# Side-chain replacements in a nanobody against a Cellulomonas response regulator

A protein surface that mixes charged and nonpolar side chains poses a chemical dilemma. Covering the nonpolar groups is favorable, but it can strip water from polar neighbors, which then need new hydrogen-bond partners. The site here, a stretch of helices and loops on a response regulator transcription factor from Cellulomonas, presented such a mixture.

Target sequence, possibly one domain of the protein: APRRAQRGGWGNLELTEREHQVLVRLRSTMTTTEIAAVLFVSTNTVKTHQRSIYRKLGVAGRRDAIRVAAERGLL

Starting nanobody (VHH): QVQLVESGGGLVQPGGSLRLSCAASRSVSSSYNMGWYRQAPGKERESVASHLSDGSTDYADSVKGRFTISRDNAKNTVYLQMNSLKPEDTAVYYCTTVHVLTARYSWGQGTQVTVSS

Here is the predicted structure of the unmutated complex.
């Protein structure tokens, strides 16, 4: 629908608290499974947060997410 | 390696309360996230509550408002206060620690909680 981009979290570029918790750990060498263990969530939950982080930062992957987040003072 | 000892489980009527404790063998304050999982017969293990080293907490939707996790760093102990217990809360409850940098984890042996009239 033509209004979908204006209705929900898709227009909100701020990271949630859980997204920030995942982002901080992307700086490490941890796998998705290890991040899930540390945060007491499923691997699918971590992957969902990763996709949202990448979308909000305008990046496609982990290395760029870390770089852009550092540039913006989010790390 | 962190050794964990759970206590406080038992049999309780619906609507009742229990307080679970998990004592760790060493200091876990800034280096470890701690939490509780549970596993009911025939079901997969699920996260119940977590207390991260930065003080943040989270809960499964099924227990929000009824369970409260807390941590006493001086005693290296995490607690789970369980109020308004329901039969579906019946499970073995496991305490876990996870090192914040290495993701190395430890599990206790579990404590049985049974909610039955």
């Amino acid at each position: 629908a033509p209004r979908r981009a204006q209705r929900g979290g898709w227009g909100n570029l701020e990271l949630t608290e859980r997204e920030h918790q995942v982002l901080v750990r992307l700086r490490s060498t941890m796998t998705t499974t290890e991040i899930a263990a540390v945060l007491f969530v499923s691997t699918n939950t971590v992957k969902t947060h990763q996709r949202s982080i990448y979308r909000k930062l305008g990046v496609a992957g982990r290395r760029d997410a870390i770089r852009v987040a550092a540039e913006r003072g989010l790390l | 390696q962190v050794q964990l000892v759970e206590s406080g489980g038992g049999l309780v009527q619906p609507g009742g309360s229990l307080r679970l404790s998990c004592a760790a063998s060493r200091s876990v304050s800034s280096s470890y996230n701690m939490g509780w999982y549970r596993q009911a017969p025939g079901k997969e293990r699920e996260s119940v509550a977590s207390h991260l080293s930065d003080g943040s907490t989270d809960y499964a939707d099924s227990v929000k408002g009824r369970f409260t996790i807390s941590r006493d760093n001086a005693k290296n102990t995490v607690y789970l206060q369980m109020n308004s217990l329901k039969p579906e809360d019946t499970a073995v409850y496991y305490c876990t620690t996870v090192h914040v940098l290495t993701a190395r984890y430890s599990w206790g042996q579990g404590t049985q909680v049974t909610v039955s009239s």

All structures and binding effects described here came from a model that predicts structures, not from experiments. Residues are numbered sequentially along each chain, not by an antibody scheme. Every replacement was in the binder, and each candidate was made from and compared with the working design, the best so far. Initially this was the starting nanobody, which had no reliable predicted position on the target.

Candidate 1. With p.Leu52Phe in CDR2 and p.Ala103Val in CDR3, computed binding went down. Both enlarged nonpolar side chains, but neither design was placed reliably enough for contacts to explain the drop. The pair was discarded.

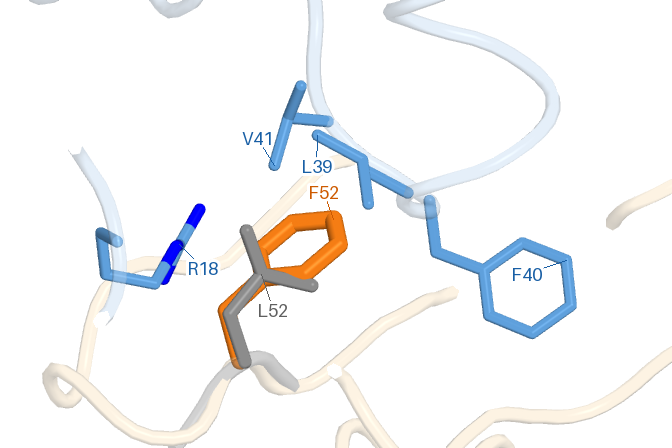
Overlay of p.Leu52Phe with target Arg18, Leu39, Phe40 and Val41, showing the old side chain gray, the new orange and target residues blue. Dashes in these pictures mark polar contacts in a single prediction; the text counts only contacts that most of the models share.

Candidate 2. Combining p.Thr57Ser in CDR2 with p.Leu101Phe in CDR3 left computed binding about level. One removed a methyl group and the other introduced an aromatic ring. Placement remained uncertain, and neither was retained.

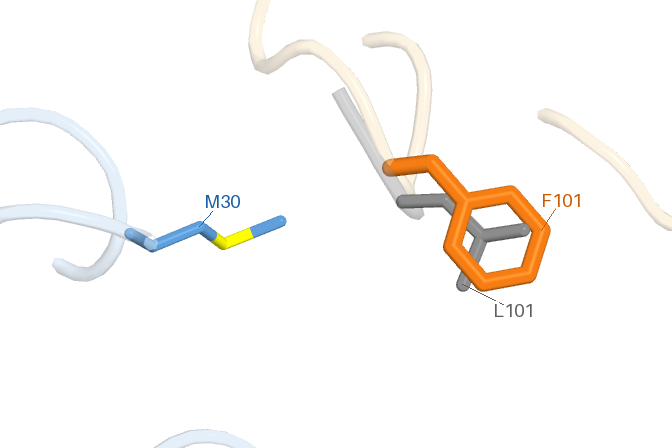
The p.Leu101Phe replacement with target Met30.

Candidate 3. The pair p.Asp58Val in CDR2 and p.Val98Met in CDR3 sent computed binding down and was dropped. The binder lost a negative charge and gained a longer, flexible side chain, without a dependable pose to show which mattered.

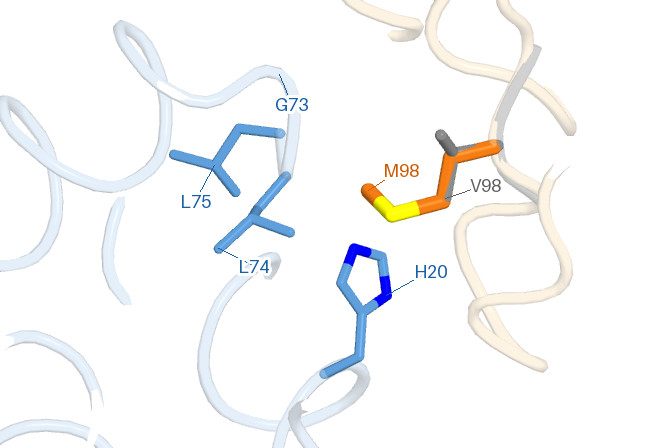
Overlay of p.Val98Met with target His20, Gly73, Leu74 and Leu75.

Candidate 4. After p.Asp58His in CDR2 and p.Thr102Ser in CDR3, computed binding fell, so the working design stood. The acid at 58 had again been removed, but the second replacement and an unsettled pose left the cause open.

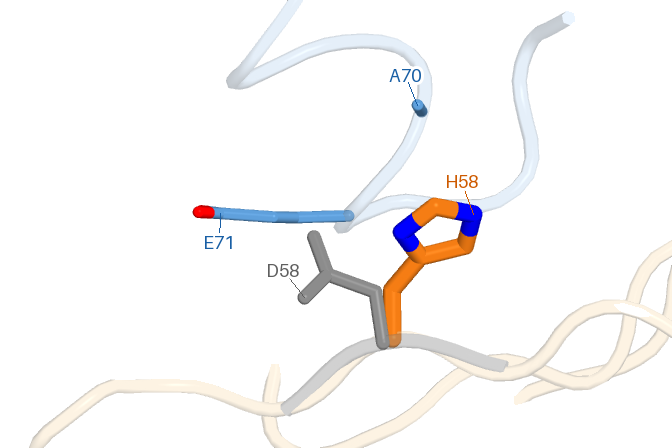
Overlay of p.Asp58His with target Ala70 and Glu71.

Candidate 5. Together, p.Thr57Leu and p.Ala103Val lowered computed binding and were set aside. Making CDR2 and CDR3 greasier produced no clear interface. Binder Val103 had now appeared in two declines, though never alone.

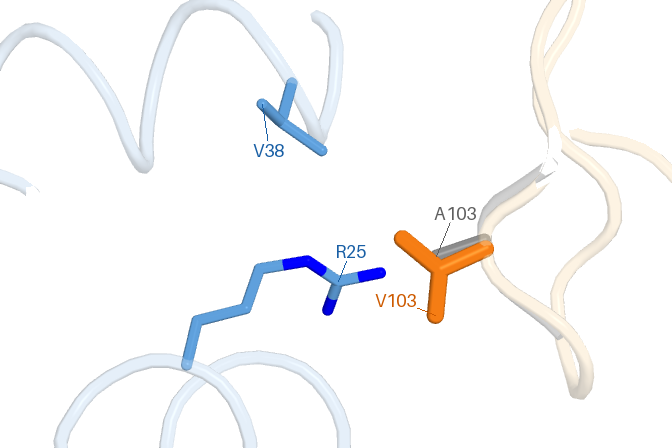
Overlay of p.Ala103Val with target Arg25 and Val38.

Candidate 6. With p.Gly35Ser alone in CDR1, computed binding went down, and glycine stayed. A side chain here may have crowded the nanobody's own structure, but no trustworthy contacts were available to support that guess.

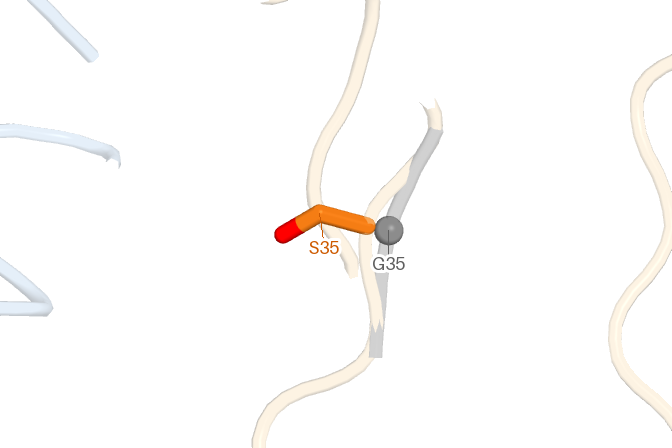
Overlay of p.Gly35Ser, with no target residue near enough to draw.

Candidate 7. Introducing p.Thr57Asp and p.Ala103Tyr brought computed binding down. With an added charge in CDR2 and a large ring in CDR3, the binder still lacked a definite position. The loss went unexplained, and neither was kept.

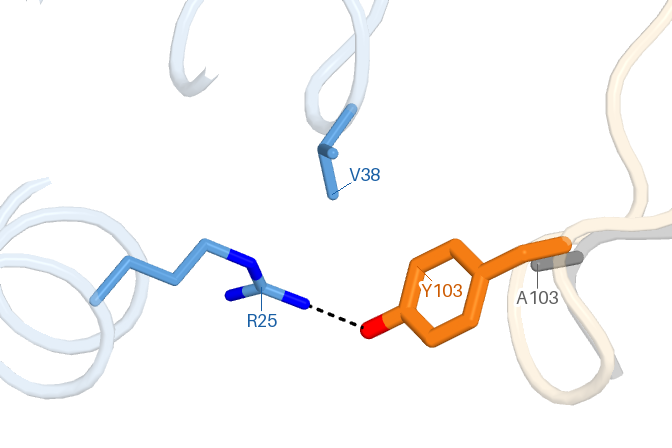
Overlay of p.Ala103Tyr with target Arg25 and Val38.

Candidate 8. With p.Val100Thr alone in CDR3, computed binding went up. A credible pose emerged, in which Thr100 grazed target Met30 and Val38. Threonine keeps valine's branched shape but exchanges a methyl for a hydroxyl, which may have suited a partly exposed position. Such light contacts did not fully explain the gain. This became the working design.

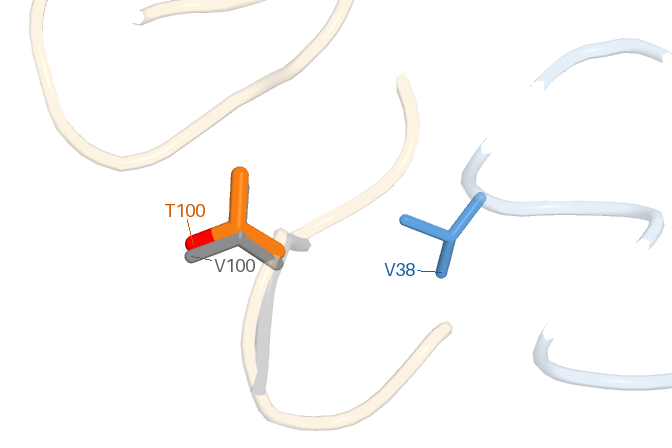
The p.Val100Thr replacement with target Val38.

Candidate 9. The CDR2 replacement p.Ser50Val took computed binding down. Ser50 had rested against target Phe40, whereas with valine the pose became uncertain. A nonpolar group might seem a natural partner for that ring, but there was probably too little room for a branched side chain. Serine remained.

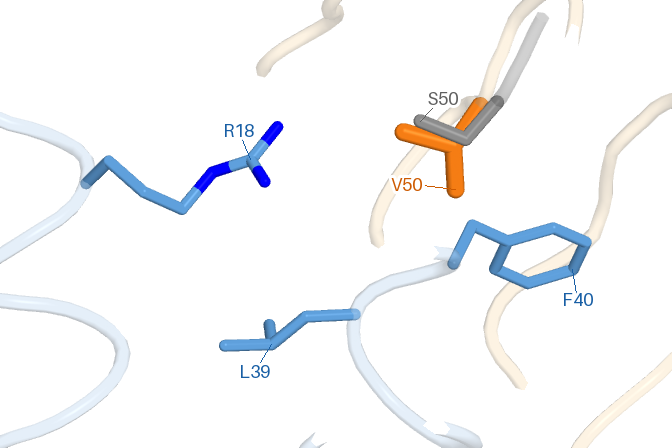
The p.Ser50Val replacement with target Arg18, Leu39 and Phe40.

Candidate 10. Following p.Tyr105Gln in CDR3, computed binding rose, and the replacement was kept. Tyr105 had made no consistent target contact, and Gln105 only brushed target Ala37. So little contact suggested an indirect benefit, perhaps through the shape of the binder's loop.

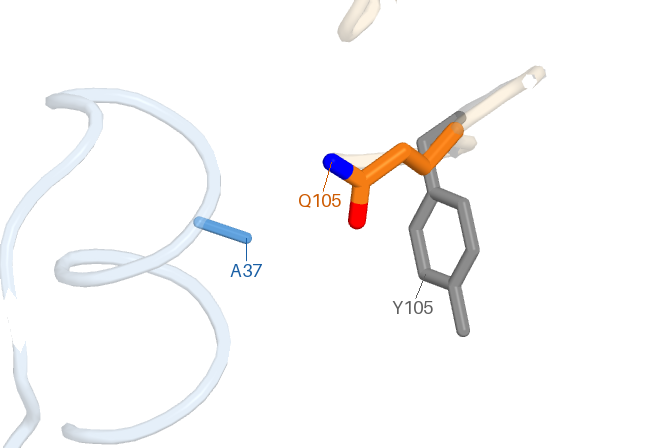
The p.Tyr105Gln replacement with target Ala37.

Candidate 11. When p.Ser50Gly and p.Asp58Ser were combined in CDR2, computed binding went up, and both were carried forward. Asp58 had lain against target Arg18 and formed a salt bridge with it. Ser58 instead hydrogen-bonded to Arg18 and to the backbone of target Leu39, while leaning on target Phe40. Gly50 touched that ring less than serine had, but binder Asn33 and Ser47 now met it. The smaller residues plausibly let Phe40 settle deeper, outweighing the lost salt bridge, although neither replacement was tested alone.

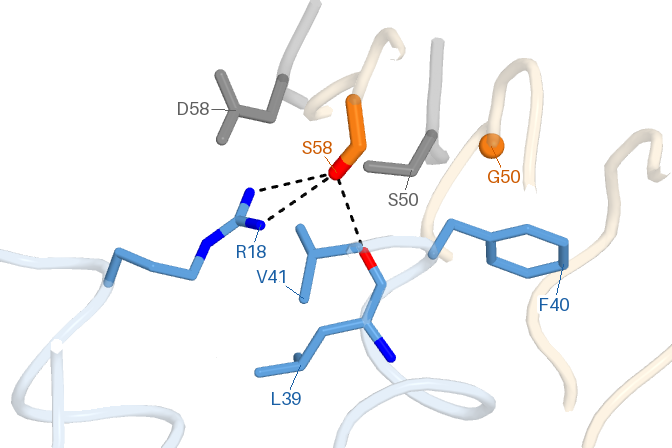
The p.Asp58Ser and p.Ser50Gly replacements with target Arg18, Leu39, Phe40 and Val41.

Candidate 12. In CDR3, p.Thr96Val with p.Leu101Phe raised computed binding, giving a new working design. Val96 kept threonine's contact with target Phe40 but offered the ring a wholly nonpolar side chain. Leu101 had skimmed target Met30, whereas Phe101 sat against target Val24. The backbone of binder Thr57 also gained a hydrogen bond to target Arg18. Better nonpolar burial was a likely reason, but the credit could not be divided. Phe101 had brought no evident gain in candidate 2, with a different partner and background.

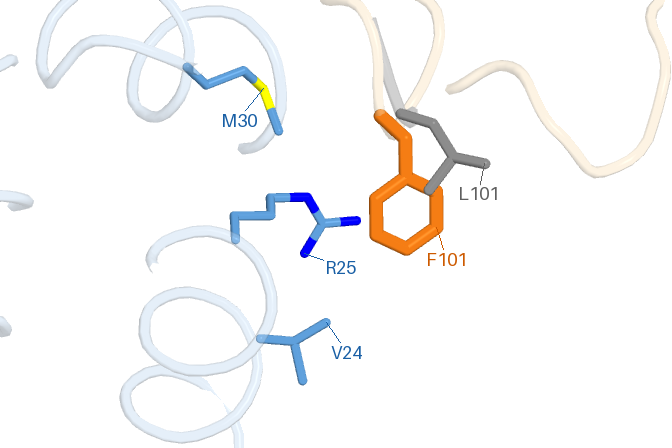
The p.Leu101Phe replacement with target Val24, Arg25 and Met30.

Candidate 13. With p.Gly50Tyr and p.Ser58Thr, computed binding went down sharply, and both were rejected. The defined pose disappeared, along with Ser58's contacts to target Arg18, Leu39 and Phe40. Tyrosine probably occupied the space Phe40 needed, consistent with valine's effect at 50, though threonine's extra methyl may have contributed.

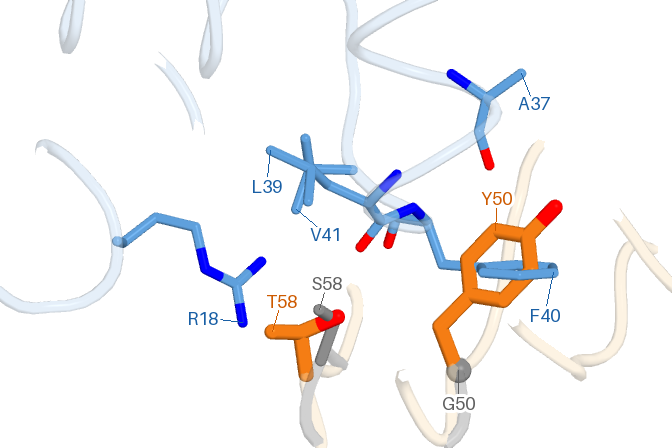
Overlay of p.Ser58Thr and p.Gly50Tyr with target Arg18, Ala37, Leu39, Phe40 and Val41.

Candidate 14. Pairing p.Thr57Tyr in CDR2 with p.Val98Phe in CDR3 moved computed binding up, and both joined the working design. Position 57 kept its hydrogen bond to target Arg18, made through the binder's backbone. Phe98, like valine, lay against target Ala37, Val38 and Phe40, and its broader ring may have covered them more fully. Binder Leu52 gained contact with Phe40 as Asn33 lost it. Either replacement could have driven the improvement.

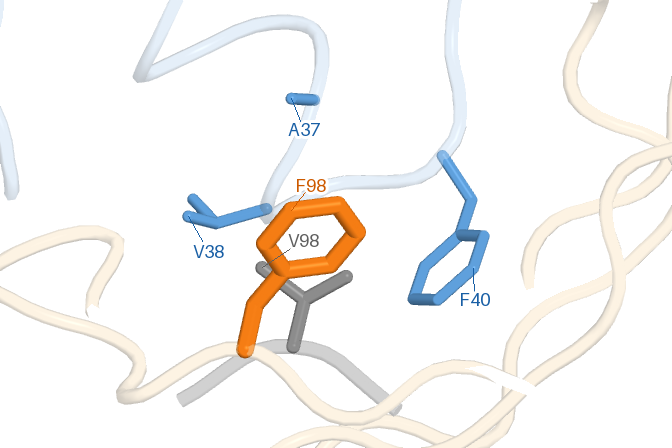
The p.Val98Phe replacement with target Ala37, Val38 and Phe40.

Candidate 15. On its own, p.Ser56Arg in CDR2 drove computed binding far down. Ser56 had hydrogen-bonded to target Gln21, and with arginine the binder could no longer be placed reliably. The long cationic side chain may have been too bulky, or repelled by target Arg18 and Arg25. Serine was retained.

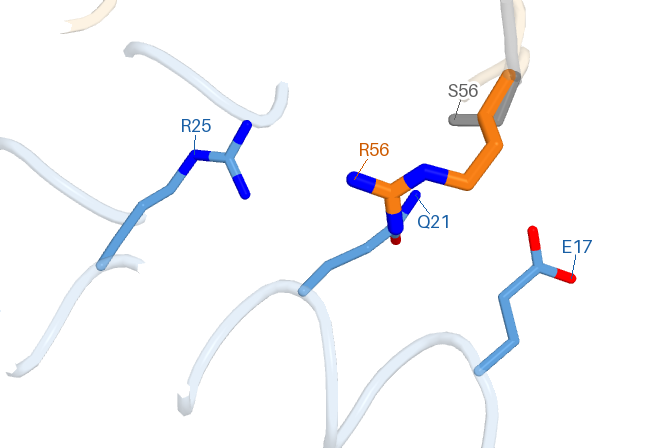
Overlay of p.Ser56Arg with target Glu17, Gln21 and Arg25.

Candidate 16. After p.Gly50Ile and p.Leu52Tyr in CDR2, computed binding dropped steeply, and the pair was discarded. Gly50 had lightly touched target Phe40, and Leu52 had nestled against target Leu39 and Phe40, but no dependable pose survived. Crowding at 50 again fitted the result, although the larger, more polar tyrosine at 52 could have shared the blame.

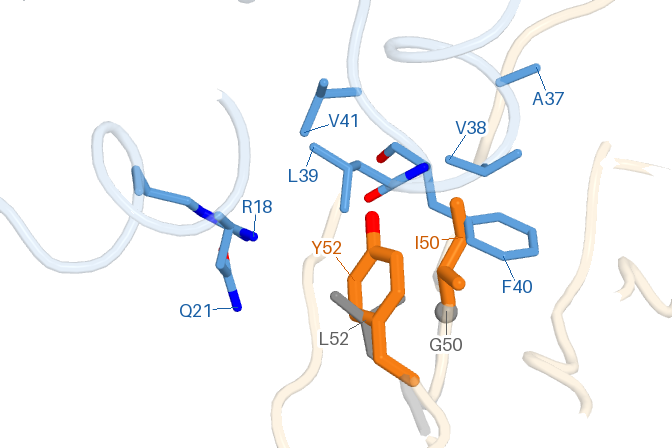
Overlay of p.Leu52Tyr and p.Gly50Ile with target Arg18, Gln21, Ala37, Val38, Leu39, Phe40 and Val41.

The best design overall was candidate 14, with a confidently modelled interface and computed binding far above the start. It carried p.Ser50Gly, p.Thr57Tyr, p.Asp58Ser, p.Thr96Val, p.Val98Phe, p.Val100Thr, p.Leu101Phe and p.Tyr105Gln.

Final sequence: QVQLVESGGGLVQPGGSLRLSCAASRSVSSSYNMGWYRQAPGKERESVAGHLSDGSYSYADSVKGRFTISRDNAKNTVYLQMNSLKPEDTAVYYCVTFHTFTARQSWGQGTQVTVSS

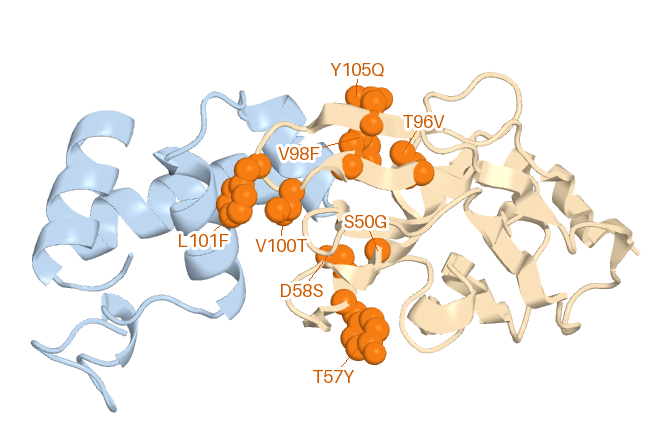
The whole final complex, with the target pale blue, the binder pale orange and side chains that differ from the start as orange spheres.

Above all, the predictions favored a roomy, largely nonpolar socket for target Phe40. Binder Leu52, Ser58, Val96 and Phe98 lined it, together with framework Tyr37 and Ser47, while glycine at 50 appeared to leave the necessary space. Nonpolar CDR3 side chains extended the interface: Phe98 covered target Ala37 and Val38, Phe101 met target Val24 and Arg25, and Ala103 lay against target Met30 and Glu34.

Around that core, the predictions favored short polar side chains. Binder Ser58 hydrogen-bonded to target Arg18, as did the backbone of Tyr57. Binder Asp54 and Ser56 paired with target Gln21, and Thr100 with target Arg25. Binder Asn33, Ser58 and Ser47 bonded to the target backbone at Val38, Leu39 and Phe40, respectively.

The clearest things to avoid, judging by computed binding, were bulk at binder position 50, arginine at 56 and, in the starting background, serine at 35.